User: How does this starting nanobody sit on its target, a queuine tRNA-ribosyltransferase (possibly just one domain) from a Nitrososphaerales archaeon?

Target: MLDYVFGAGVSQALEGREVSIECSKKTGRIKHIYVDGKILATLRPDGGLALTLHGARALLNSKAFRENCVIVSEEAEEAARAGKSIFAKHVIKAGRRIRPGSEVAVLNKRGELLAVGKAVLSAKMMKVFECGVAVKVRTGNA

Nanobody: DVQLQESGGGLVQAGGSLRLSCAASGSSLDNYIVGWWRQAPGKEREFVARIFTDDDTYLADSVKGRFTISIDSAENTLALQMNRLKPEDTAVYYCFARGLNDYWGQGTQVTVSS

Here is the predicted structure of the unmutated complex.
Amino acid sequence: MLDYVFGAGVSQALEGREVSIECSKKTGRIKHIYVDGKILATLRPDGGLALTLHGARALLNSKAFRENCVIVSEEAEEAARAGKSIFAKHVIKAGRRIRPGSEVAVLNKRGELLAVGKAVLSAKMMKVFECGVAVKVRTGNA
Amino acid sequence: DVQLQESGGGLVQAGGSLRLSCAASGSSLDNYIVGWWRQAPGKEREFVARIFTDDDTYLADSVKGRFTISIDSAENTLALQMNRLKPEDTAVYYCFARGLNDYWGQGTQVTVSS
């Protein structure tokens, strides 16, 4: 599932770790994915996965996952950590797998995790747009 | 878990060069965002450089053009080539690897004399 959502090889980040899946007893659908006893991701209503900060840090052990990451300028760092949306003008690099609705990790230029959230724009559009929201942050890494 | 060991530090005259190496064991460096930080006496630890992907390296403005960061996946080592060294570059240099956890080496001393 993680490789389907985030790219081939992403699940290798979890090798040697305790991974479990909680399913709804009523529907049998995935509810939560855990790594080392903490929630990595939750199923979204649209069928996508919502990452926790813990989950994003775990998946960063995979070079493949980095195509689901957005790198932002220093100007956006405080806002991202505070859980505020990321504007396209502040995006320096966007991973090539990113589409509207993609779950993404937001990093600073040094590679530090700032936030997790949902892309509004594709990777291509983040590069060309000078205004508007690129990522709706769900959780900031204060 | 990954263990990191720096080497290659020492005393060098201003204008000289050094090459730092960071050997990793326990896990492949390809599994981490890897790089270098440094700390001069009485100062906070300062970012030097990191590799995000093979074609995405980032260096601090103070070292851009003089330092080069590289990874040798076959040897599982991270290198920092330091050219045109200045006395301001005097510091303990730390290798780091970032993933679920952050891992740091013990540090290697670089001293640049006038």

Expert: The structures and every shift in binding described here come from computation, with no measurement to confirm them. Numbering is sequential along each chain, without an antibody scheme.

The nanobody covers a positively charged surface. Its D30 (CDR1), D54 and D56 (CDR2) and D102 (CDR3) form salt bridges with the target's K63, K63, K93 and R57, respectively. Binder F52 lies against target R66, C69, I71 and L107, while binder L100 rests on R17 and the helical residues H54, R57 and A58. Framework residues W37 and F47 join CDR2's R50 around the target's loop residue R110.

User: What does T53A in CDR2 do?

Expert: Predicted binding is about the same. Threonine packs against target R66, which the smaller alanine only grazes. Binder Y32 and F52 lose backbone hydrogen bonds to R66, but binder R98 gains a salt bridge to target E112, perhaps compensating. The starting sequence remains the working design.

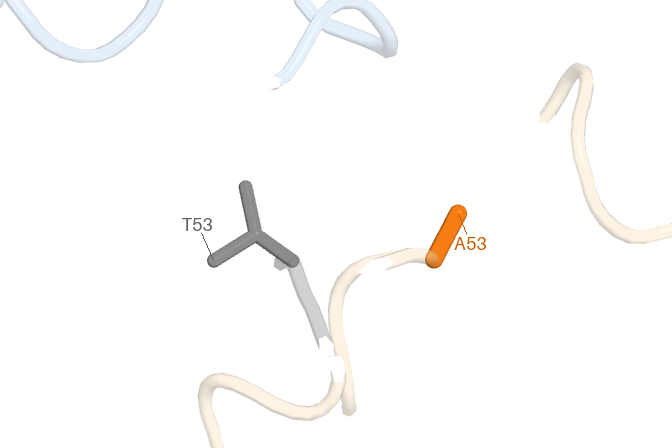
T53A, with the old binder overlaid on the new pose and no target residue near enough to draw; close-ups show old side chains gray, new ones orange and target residues blue. Throughout, dashed lines are the polar contacts of just the one model drawn; a bond that most other predictions lack is treated as absent in the text.

User: And G99D in CDR3?

Expert: It ranks far lower, with no reliable pose. Glycine makes a backbone hydrogen bond to target R57. Although aspartate complements arginine's charge, the loop may need glycine's flexibility or small size here.

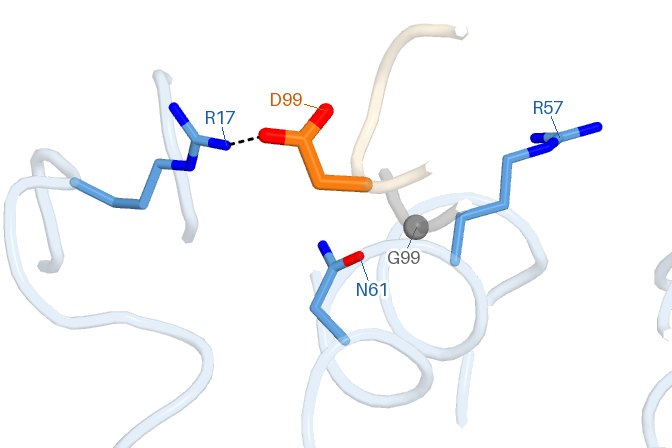
G99D with target R17, R57 and N61.

User: What about D55G in CDR2?

Expert: This variant is predicted to bind much more weakly and cannot be placed confidently. D55 only brushes target K93, so direct contacts explain little. Glycine might loosen the loop, and it removes a negative charge near a positive surface.

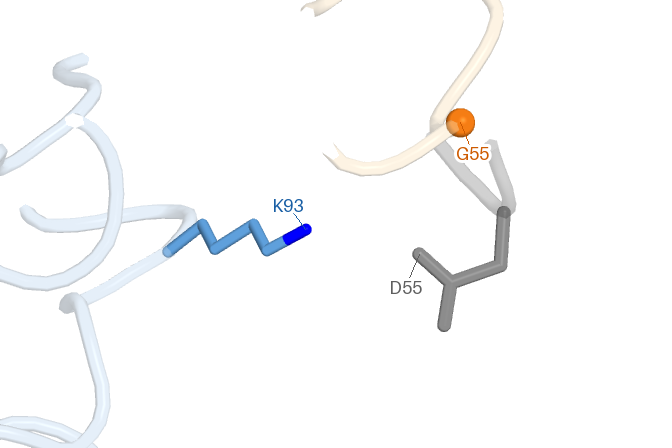
D55G overlaid on the earlier pose, with target K93.

User: How does N31D/N101H, in CDR1 and CDR3, fare?

Expert: Its rank hardly moves, so it is not kept. Position 31 skims target L60, N61 and S62 either way, and position 101 goes from grazing R57 to having no steady contact. Both look peripheral. Binder D30 loses its salt bridge to K63 without an evident net cost.

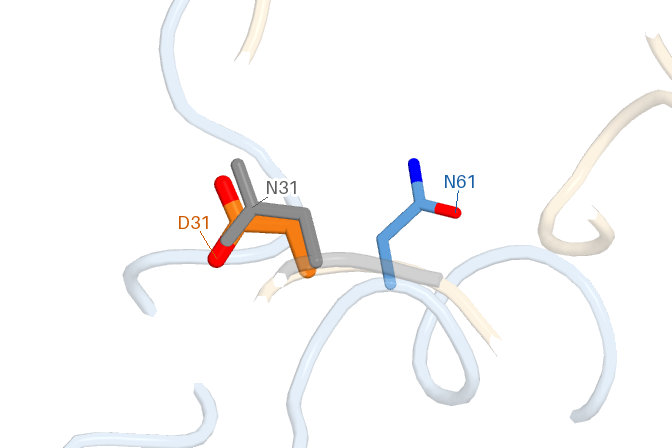
N31D with target N61.

User: What happens with I33Q in CDR1?

Expert: The modelled interface deteriorates. Isoleucine lightly touches target L60, R66 and G111, whereas glutamine packs on G111 and hydrogen-bonds to its backbone. However, binder F52 loses contact with C69 and I71, and Y32 loses its bond to R66. The new polar contact may come at the expense of neighbouring packing.

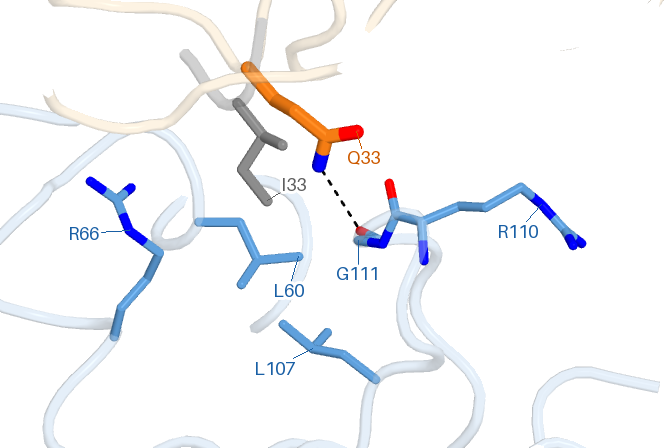
I33Q with target L60, R66, L107, R110 and G111.

User: And F52Y/R98K, in CDR2 and CDR3?

Expert: The pair is predicted to diminish binding sharply, leaving no trustworthy pose. Tyrosine adds a hydroxyl to a ring lying on largely nonpolar target residues. Lysine retains the positive charge of R98, which sits near target R57 and packs on E112. This variant alone cannot separate their effects.

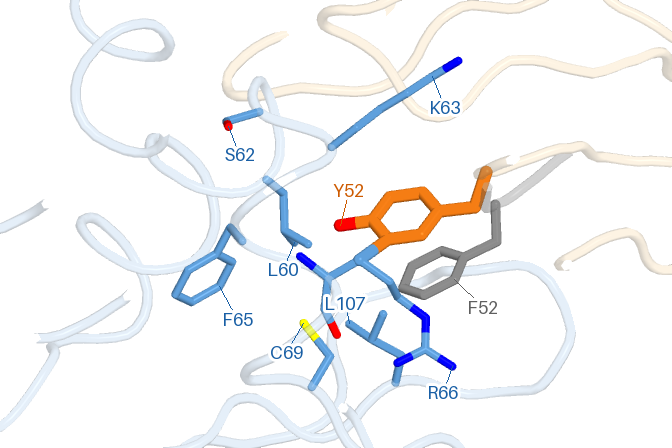
F52Y with target residues including L60, R66, C69 and L107.

User: What does D56P do in CDR2?

Expert: It makes a far poorer predicted binder, whose placement is uncertain. Aspartate both packs against target K93 and pairs with its charge. Proline cannot form that salt bridge and may also distort the loop.

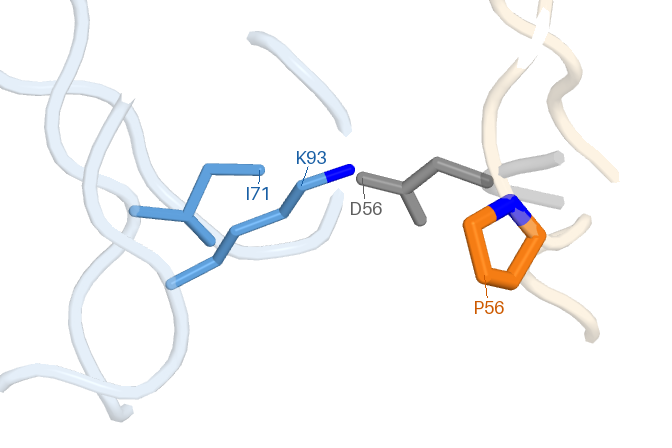
D56P overlaid on the earlier pose, with target I71 and K93.

User: How about L100Q/N101H in CDR3?

Expert: This variant is predicted to bind more tightly and becomes the working design. Leucine only packs against its polar surroundings, but glutamine hydrogen-bonds to target R17 and D36 while preserving the backbone bonds to R57 and N61. Binder N31 gains a backbone bond to N61, and D30 loses its salt bridge. Since H101 merely grazes R57, glutamine is the likelier contributor, though neither mutation is isolated.

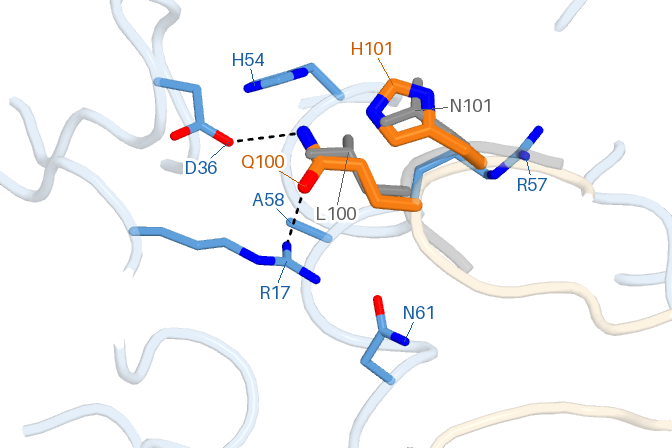
L100Q/N101H with target R17, D36, H54, R57, A58 and N61.

User: What follows from D102L in CDR3?

Expert: It ranks far below the working design, and no convincing pose emerges. Leucine cannot replace aspartate's salt bridge with target R57. That pairing may matter especially because the binder's own positive R98 lies close to the same arginine.

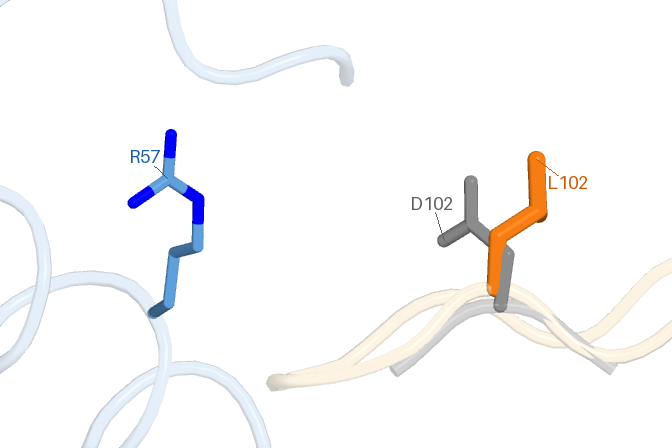
D102L with target R57.

User: And Q100Y?

Expert: Tyrosine is predicted to boost binding and is carried forward. It gives up glutamine's hydrogen bond to target R17, but packs against R17, H54, R57 and A58 and hydrogen-bonds to D36 and H54. It seems to combine leucine's packing with glutamine's polar reach. Binder D30 also regains its salt bridge to K63.

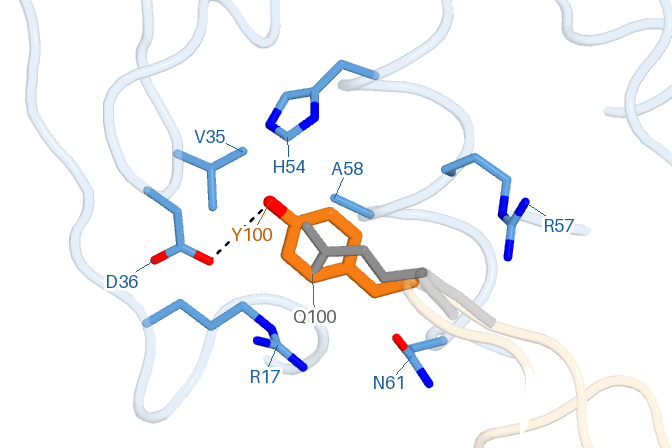
Q100Y with target residues including R17, D36, H54, R57 and A58.

User: What about T53D/R98Y, in CDR2 and CDR3?

Expert: Predicted binding is essentially unchanged, and the working design stays. D53 forms a salt bridge with target K93, where threonine only grazed R66 and E67. Y98 removes the like-charge encounter with R57 and packs on G111 and E112. Those apparent gains may be offset in CDR1, where D30 lets go of target K63 and N31 loses its bond to N61.

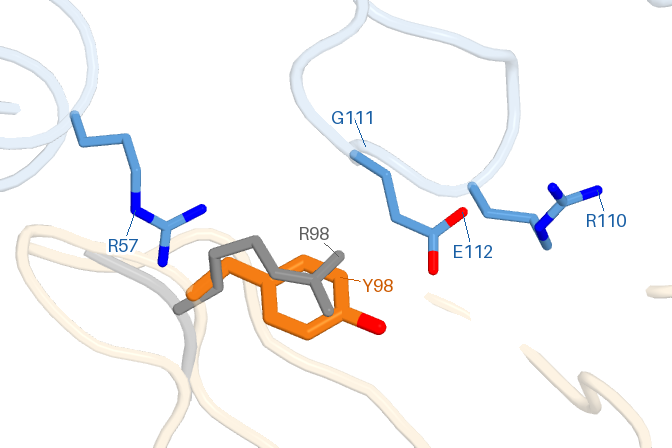
R98Y with target R57, R110, G111 and E112.

User: What does F52Y do by itself?

Expert: The modelled interface deteriorates greatly. Tyrosine holds on to target R66 but loses phenylalanine's packing with C69, I71 and L107, and binder D54 loses its salt bridge to K63. The hydroxyl probably fits this nonpolar patch badly, which could also account for the F52Y/R98K result.

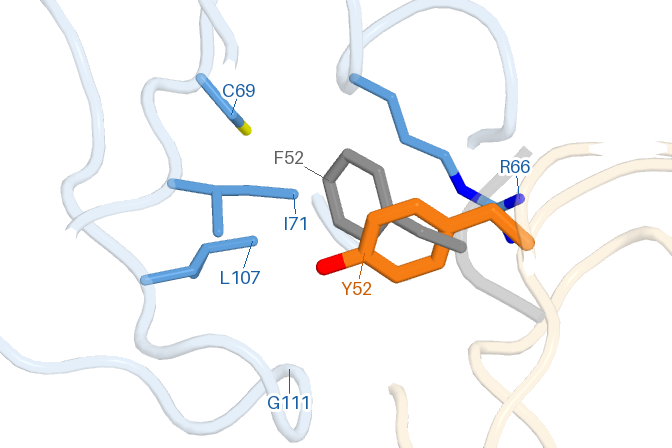
F52Y with target R66, C69, I71, L107 and G111.

User: And T53S/H101Y, in CDR2 and CDR3?

Expert: Together they rank lower. Position 53 trades faint contact with target R66 and E67 for faint contact with K93, while position 101 still only skims R17 and R57. Binder D30 and N31 lose their links to K63 and N61, but that also happens without penalty in T53D/R98Y, so the contacts leave this drop unexplained.

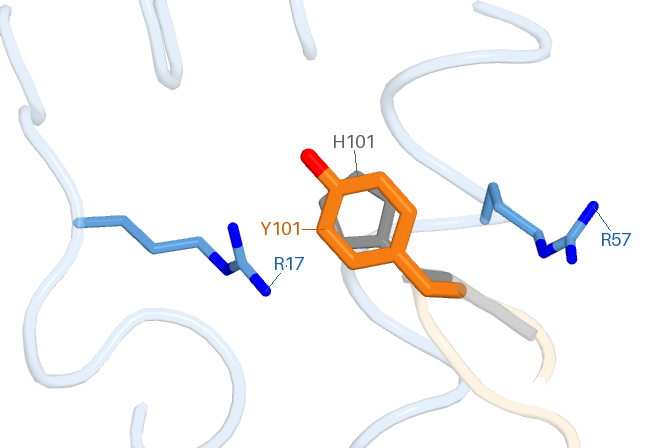
H101Y with target R17 and R57.

User: How does Y32Q in CDR1 fare?

Expert: It is predicted to bind far more weakly. The backbone hydrogen bond to target R66 survives, but binder D30 loses its contacts with K63 and R66. The ring may help shape CDR1, although the contacts do not establish that.

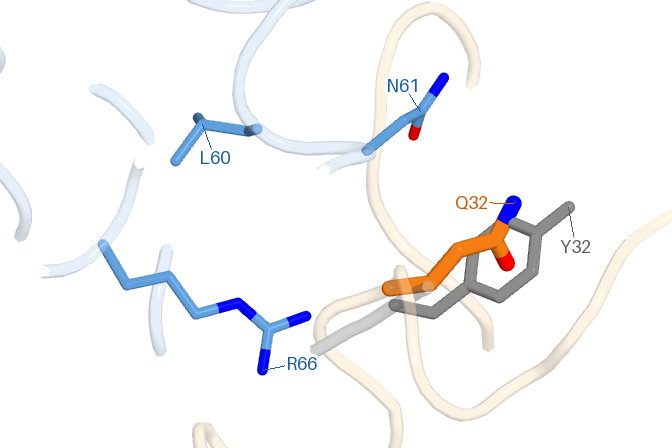
Y32Q with target L60, N61 and R66.

User: What about F52M?

Expert: It is a better predicted binder and becomes the working design. Methionine keeps the backbone bond to target R66 and packs on R66 and L107, giving up C69 and I71. Binder T53 now packs on K63, while D30 loses its salt bridge and Y32 its bond to R66. These contacts do not clearly explain the gain. A flexible, nonpolar chain may settle here more easily than either ring.

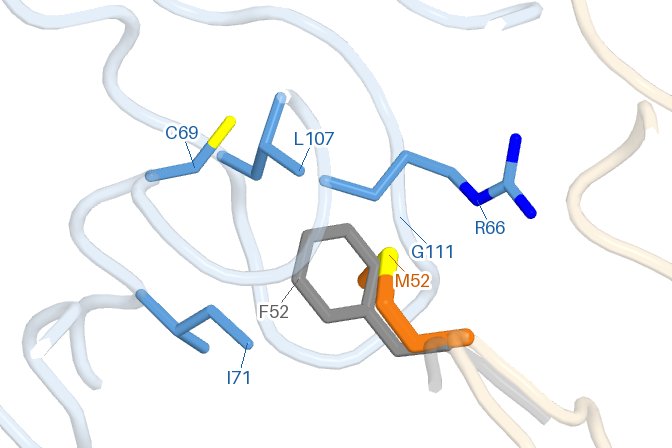
F52M with target R66, C69, I71, L107 and G111.

User: Which design comes out best overall?

Expert: It is F52M/L100Y/N101H, which ranks far higher than the start and has a confidently modelled interface.

Its sequence: DVQLQESGGGLVQAGGSLRLSCAASGSSLDNYIVGWWRQAPGKEREFVARIMTDDDTYLADSVKGRFTISIDSAENTLALQMNRLKPEDTAVYYCFARGYHDYWGQGTQVTVSS

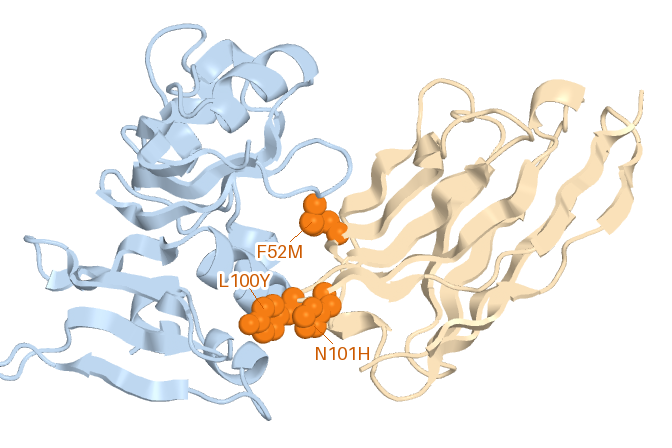
The whole final complex, with the target pale blue, the binder pale orange and side chains differing from the start as orange spheres.

User: So what does this target want from a binder?

Expert: The predictions favor a large side chain with a polar tip at binder position 100, with tyrosine packing among target R17, H54 and A58 and hydrogen-bonding to D36 and H54. At 52, against target R66 and L107, they favor a nonpolar side chain: methionine ahead of phenylalanine, with tyrosine to be avoided.

They also favor keeping the binder's D56 and D102 opposite target K93 and R57, along with Y32, I33, D55 and G99, whose roles may be partly structural. Binder D54 on K63, and W37, F47 and R50 around R110, support the final interface but are never mutated here. Positions 31, 53, 98 and 101 tolerate some substitutions. An added salt bridge or hydrogen bond does not by itself ensure a predicted gain, particularly when neighbouring contacts are lost.